# Nanobody variants against the ribonuclease P protein component

The target is the ribonuclease P protein component from Bacillota.

Target sequence: MLYTQPLNHNRDFCRMYSRGKSLAHPLLVTYVMKNKLGYNRLGITASKKIGNAVKRNRARRIIRQAYFQTEKQLGCGYDIVLVARGRTVLAKSTDLLPVFLSHAKKLGFLAQNITI

Starting nanobody, numbered sequentially rather than by an antibody scheme: QWQLVESGGGLVQAGGSLRLSCTASGFSIPPIRIGWYRQTAGNEREWVAFIRDDGTTFYADSVEGRFTISRDNAKNTVYLQMNSLKPEDTAVYYCAALFLNRRTGPNTPYWGQGTPVTVSS

Co-folded model of the target and the binder:
Amino acid sequence: MLYTQPLNHNRDFCRMYSRGKSLAHPLLVTYVMKNKLGYNRLGITASKKIGNAVKRNRARRIIRQAYFQTEKQLGCGYDIVLVARGRTVLAKSTDLLPVFLSHAKKLGFLAQNITI
Amino acid sequence: QWQLVESGGGLVQAGGSLRLSCTASGFSIPPIRIGWYRQTAGNEREWVAFIRDDGTTFYADSVEGRFTISRDNAKNTVYLQMNSLKPEDTAVYYCAALFLNRRTGPNTPYWGQGTPVTVSS
Repeated sequence: MLYTQPLNHNRDFCRMYSRGKSLAHPLLVTYVMKNKLGYNRLGITASKKIGNAVKRNRARRIIRQAYFQTEKQLGCGYDIVLVARGRTVLAKSTDLLPVFLSHAKKLGFLAQNITI
Repeated sequence: QWQLVESGGGLVQAGGSLRLSCTASGFSIPPIRIGWYRQTAGNEREWVAFIRDDGTTFYADSVEGRFTISRDNAKNTVYLQMNSLKPEDTAVYYCAALFLNRRTGPNTPYWGQGTPVTVSS
């Protein structure tokens, strides 16, 4: 990650689930809240409903790669939690790109400037 | 030994303008982001505006449209042009630089000493 720190504490995940804005898609659920830190934090989760540890780790890797490929297009100062769904394990990170970018646009955490 | 030195703070009437400057020196590697935080009494510091190493700019919602961040690489200086100032903009403004740690990702900000800004009603 070039600009994003990990979101590691259980309390931060709980706050995101209770107070964050969210959107769901069969490949991905996205939660977001503004923060005051001046950088983004990212948490990635996969429940036991996804499958065994190998499948859960694959789902997390797919999501992490999709985030990394889109990181430069995101705004600043957001806590983000990405949740794997059952179909995530069967996807490629490139399948998640349009889904995640659509969520970022609709939830309002894309960067405002596109180029220069 | 690196330093961030802020200047340009002061007292201004509501609706007025100020230009803050932050000069960076002594960095062995360039920051991934440099910009501004502000702090009001009894509150945590909050980010205001940043310019990223690729030139992309970011603004907090409360200042977008009124503040403009820019950079002069020849002078190693970052500017914050603050227009249409409101009493709510009264704070100590801190220049801050963020660096990439290859092992842990982006570090917490490195801070300047701060420059006070007061906007009278």

Every structure and outcome here reflects a prediction model's view of the interface, not a laboratory measurement.

## Design 1: P106R

P106R, in the binder's CDR3, is predicted to be favorable for binding. The proline lies against target Y3, T4 and Q5, with a backbone hydrogen bond to Q5, whereas arginine only grazes Q5, P6 and N8. Its binder neighbors take over: the G105 backbone hydrogen-bonds to Q5, and N107 settles against the same residue. Removing the rigid proline may let the loop fit better. This design becomes the incumbent.

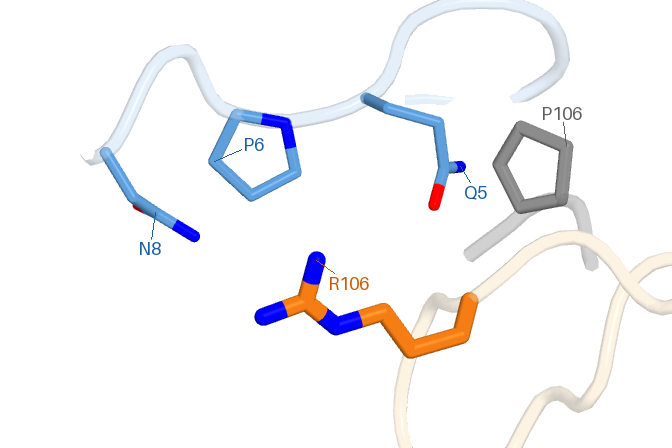
P106R near target Q5, P6 and N8 (blue), with the old side chain gray, the new one orange and the old binder overlaid on the new pose. Here and below, any dashes link polar atoms that lie close in one sampled model; a bond that most other predictions lack is treated as absent in the text.

## Design 2: F58V

Our model suggests that F58V, in CDR2, severely hinders recognition of the target. The phenylalanine covers target G75 and C76, and with valine the binder has no reliable placement. Glycine leaves the backbone accessible to a flat ring, and a short, branched side chain probably cannot cover that surface.

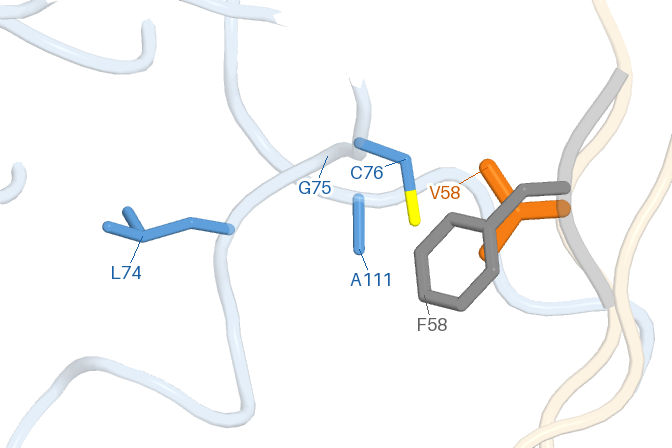
F58V beside target L74, G75, C76 and A111.

## Design 3: R52E

Once R52E is made in CDR2, the binder is expected to grip the target far more loosely than the incumbent does. Arginine rests against target Y3 and K72 and hydrogen-bonds to the K72 backbone. The glutamate variant cannot be positioned with confidence. Glutamate is shorter and cannot donate a hydrogen bond to a backbone carbonyl, which may explain the loss.

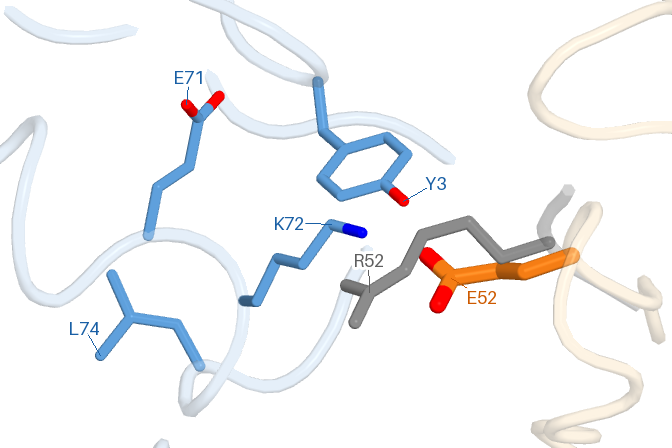
R52E among target Y3, E71, K72 and L74.

## Design 4: R52I

The modelled interaction of the R52I variant loses much of its strength against the incumbent. No dependable pose emerges, so its contacts are unknown. Isoleucine avoids a negative charge but probably lacks the reach to span target Y3 and K72, and its side chain cannot hydrogen-bond.

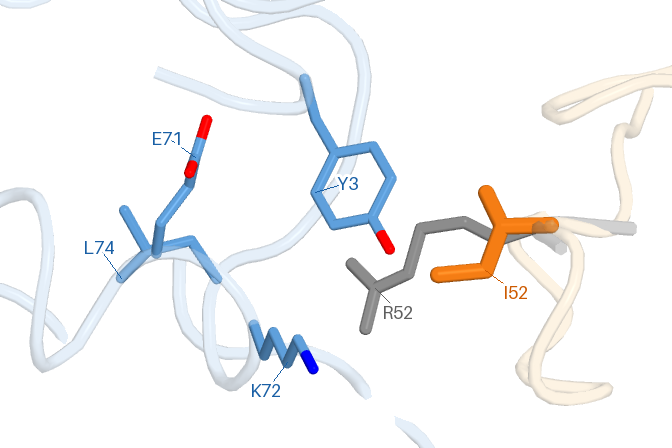
R52I overlaid on the earlier design's pose, with target Y3, E71, K72 and L74.

## Design 5: R52Q

R52Q is computed to be highly unfavorable for binding. Glutamine still meets target Y3 but loses both the packing and the hydrogen bond at K72. Although it can donate hydrogen bonds, it appears too short to make this one.

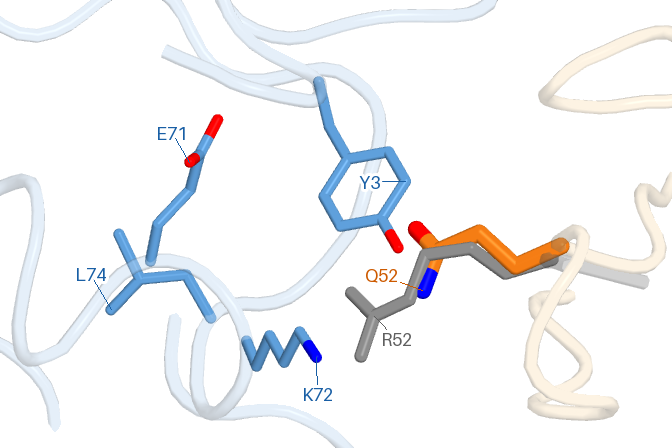
R52Q with target Y3, E71, K72 and L74.

## Design 6: R52L

Our model suggests that R52L greatly impairs recognition of the target. The binder's placement again becomes uncertain. Leucine could in principle lie against target Y3, but it has no polar group for the K72 backbone, so hydrophobic bulk seems a poor substitute for arginine.

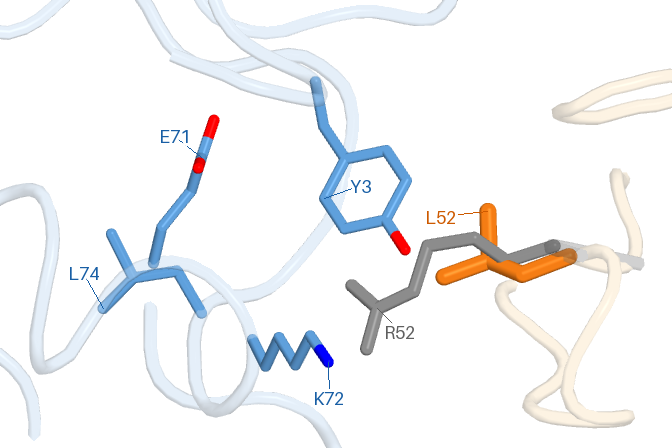
R52L superimposed on the earlier design's pose, near target Y3, E71, K72 and L74.

## Design 7: T57L

With T57L in CDR2, the binder is predicted to grip the target more tightly than the incumbent does. T57 hydrogen-bonds to target N113 in the starting design but only brushes it in the incumbent, so there is little to lose. Leucine makes no consistent target contact, while binder W47 gains packing against target L37. The benefit may be indirect, as the contacts at position 57 do not explain it. P106R/T57L becomes the incumbent.

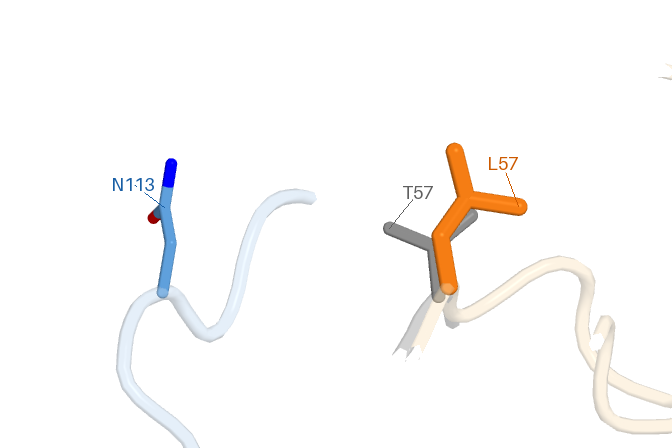
T57L near target N113.

## Design 8: R33I

The predicted interaction of the R33I variant keeps about the strength of the incumbent. This CDR1 arginine leans on target Y39, while isoleucine finds no lasting partner. That contact therefore looks dispensable. The edit is not carried forward.

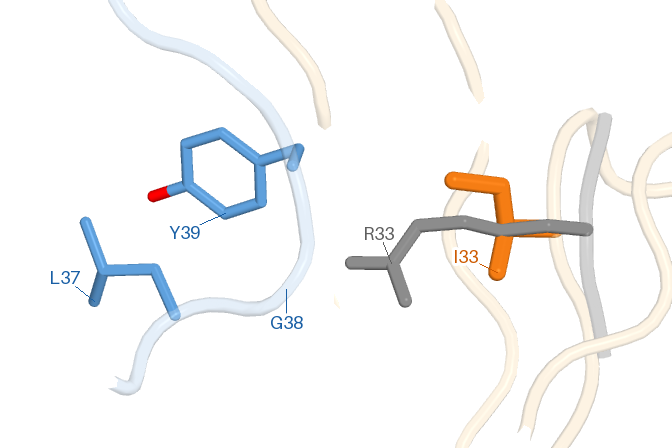
R33I beside target L37, G38 and Y39.

## Design 9: N107W

N107W, in CDR3, is predicted to be unfavorable for binding. Asparagine sits against target Q5 and hydrogen-bonds to it through the binder backbone. Tryptophan spreads across target Y3, Q5 and Y39, but the hydrogen bond disappears. The large ring may displace the backbone, costing more than the wider packing returns.

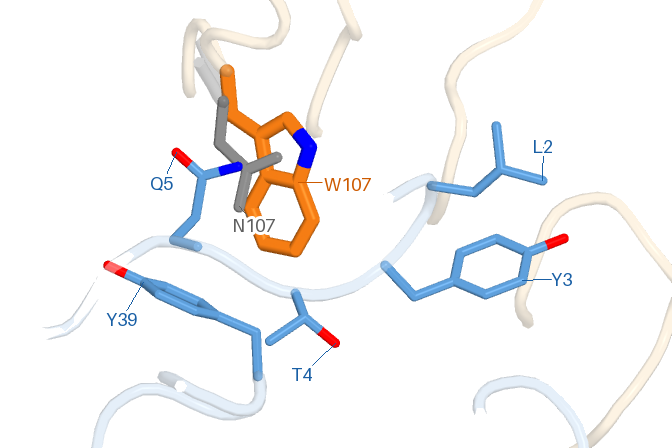
N107W with target L2, Y3, T4, Q5 and Y39.

## Design 10: R106K

Our model suggests that R106K has little effect on recognition of the target. Arginine and lysine are both flexible and positively charged, and each merely skims target Q5. The arginine's guanidinium group seems to have no special role here. The incumbent keeps R106.

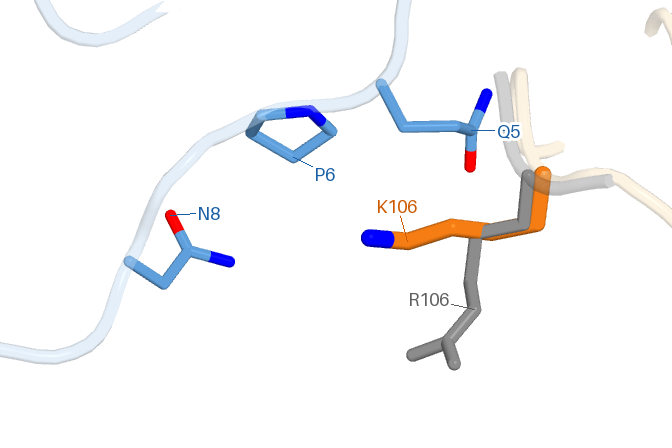
R106K near target Q5, P6 and N8.

## Design 11: R52Q

Once R52Q is made, now on the P106R/T57L background, the binder is expected to hold the target more loosely than the incumbent does. Glutamine again preserves contact with target Y3 and gives up the hydrogen bond to the K72 backbone. Binder W47 also loses its packing with target L37. The penalty is smaller than in design 5 but points to the same missing bond.

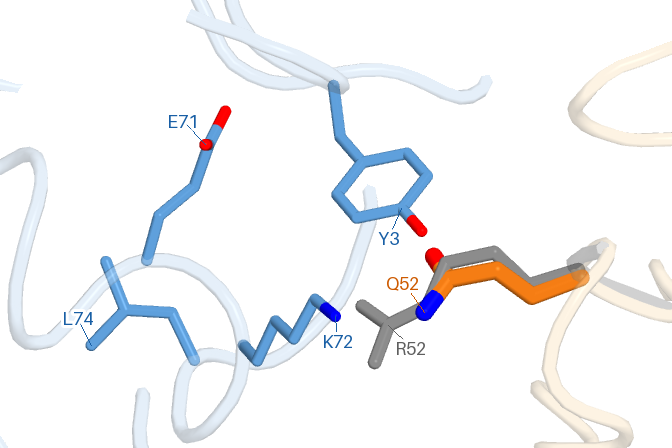
R52Q among target Y3, E71, K72 and L74.

## Design 12: R33N

The computed interaction of the R33N variant is far weaker than the incumbent's. Like isoleucine, asparagine loses touch with target Y39, so that loss alone cannot account for the result. Here, binder E44 also loses its packing and salt bridge with target K36, and binder G105 loses its backbone hydrogen bond to target Q5. A short polar residue may support the binder's local shape less well than arginine or isoleucine, disturbing contacts elsewhere.

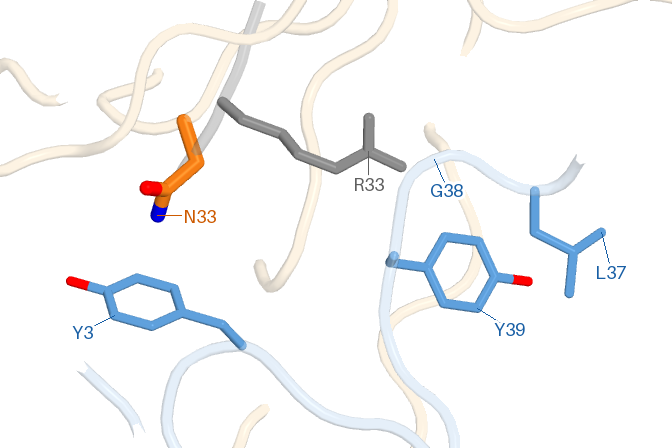
R33N with target Y3, L37, G38 and Y39.

## Design 13: R52F

R52F is predicted to be strongly unfavorable for binding. Arginine links target Y3 to the K72 backbone, whereas phenylalanine yields no trustworthy pose. An aromatic ring might suit the tyrosine, but it cannot supply the hydrogen bond that this site appears to need.

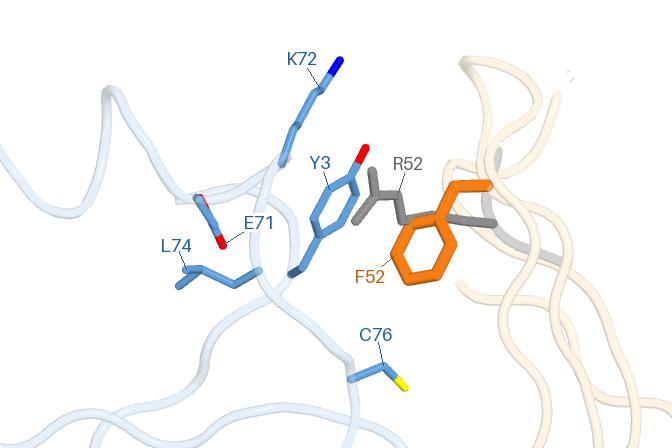
R52F among target Y3, E71, K72, L74 and C76.

## Design 14: N107I

Our model suggests that N107I enhances recognition of the target. Isoleucine retains asparagine's packing and backbone hydrogen bond with target Q5 and also reaches T4 and Y39. Elsewhere, binder R33 gains contact with target C76, while binder G105 loses its hydrogen bond to Q5. Unlike tryptophan, isoleucine seems compact enough to add nonpolar contact without pulling its own backbone away. P106R/T57L/N107I becomes the incumbent.

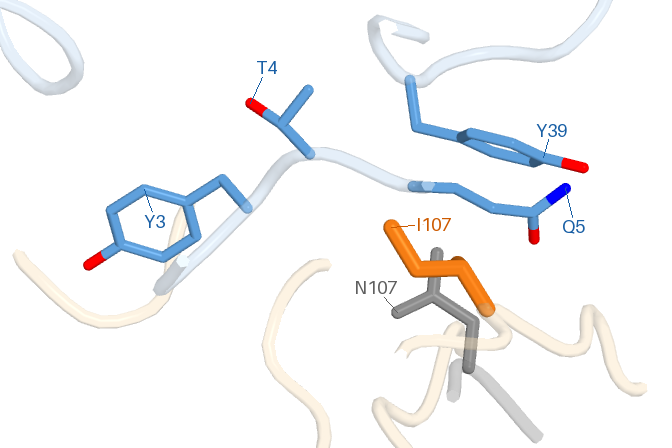
N107I beside target Y3, T4, Q5 and Y39.

## Design 15: R106V

After R106V, the binder is expected to grip the target about as tightly as the incumbent does. Valine, like arginine, makes only glancing contact with target Q5. Neither charge nor length seems important here, which supports the idea that design 1 benefits mainly from losing proline. The incumbent is unchanged.

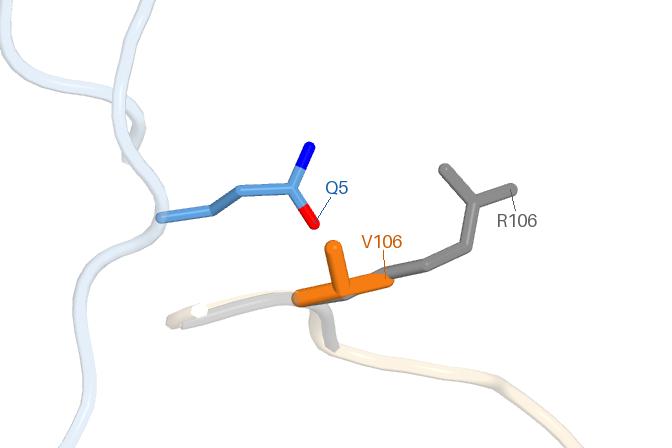
R106V next to target Q5.

## Design 16: D53W

The modelled interaction of the D53W variant loses strength against the incumbent. At this CDR2 position, both aspartate and tryptophan lie against target Y3 and hydrogen-bond to it, so the contacts do not explain the decline. Added bulk or the lost negative charge could be responsible. D53 stays.

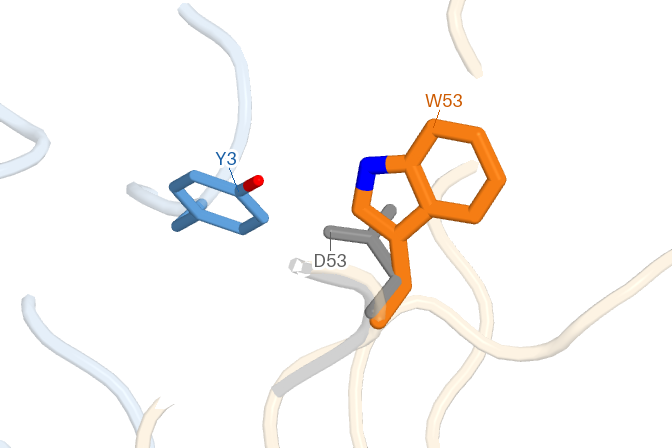
D53W next to target Y3.

## Final design

The best design is P106R/T57L/N107I. It is predicted to bind far better than the starting nanobody, and its interface is modelled with confidence.

Final sequence: QWQLVESGGGLVQAGGSLRLSCTASGFSIPPIRIGWYRQTAGNEREWVAFIRDDGTLFYADSVEGRFTISRDNAKNTVYLQMNSLKPEDTAVYYCAALFLNRRTGRITPYWGQGTPVTVSS

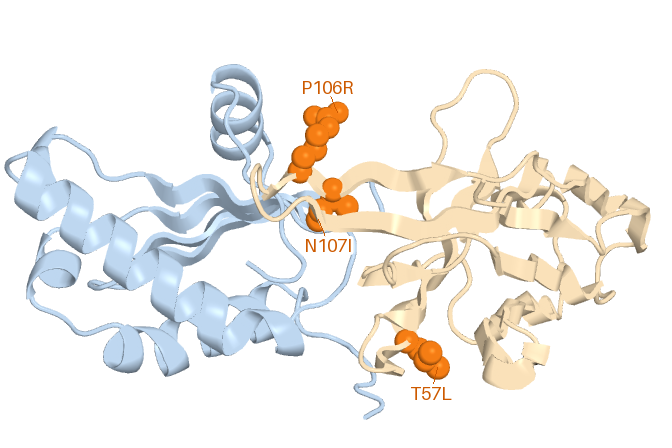
The final complex, with the target pale blue, the binder pale orange and side chains that differ from the start as orange spheres.

## What this target wants from a binder

The predictions favor keeping the CDR2 anchors. Binder R52 offers a long hydrogen-bond donor that spans target Y3 and the K72 backbone, and binder F58 lays an aromatic ring over target G75 and C76. At binder position 53, small, acidic aspartate is preferred to tryptophan.

In CDR3, they favor a compact hydrophobic residue at 107 that meets target T4, Q5 and Y39 while keeping its backbone bond to Q5. Position 106 accepts arginine, lysine or valine. Elsewhere in the binder, leucine is preferred to threonine at 57, and position 33 tolerates arginine or isoleucine. Framework residues Y37, E44, E46, W47, F50 and D61 line the target stretch from K34 to G38, although no edit tests their importance.

The predictions argue against replacing binder R52 with glutamate, glutamine or a hydrophobic residue, and against valine at 58, asparagine at 33, proline at 106 and tryptophan at 53 or 107. Overall, they favor added packing where the edited residue keeps its hydrogen bond to the target.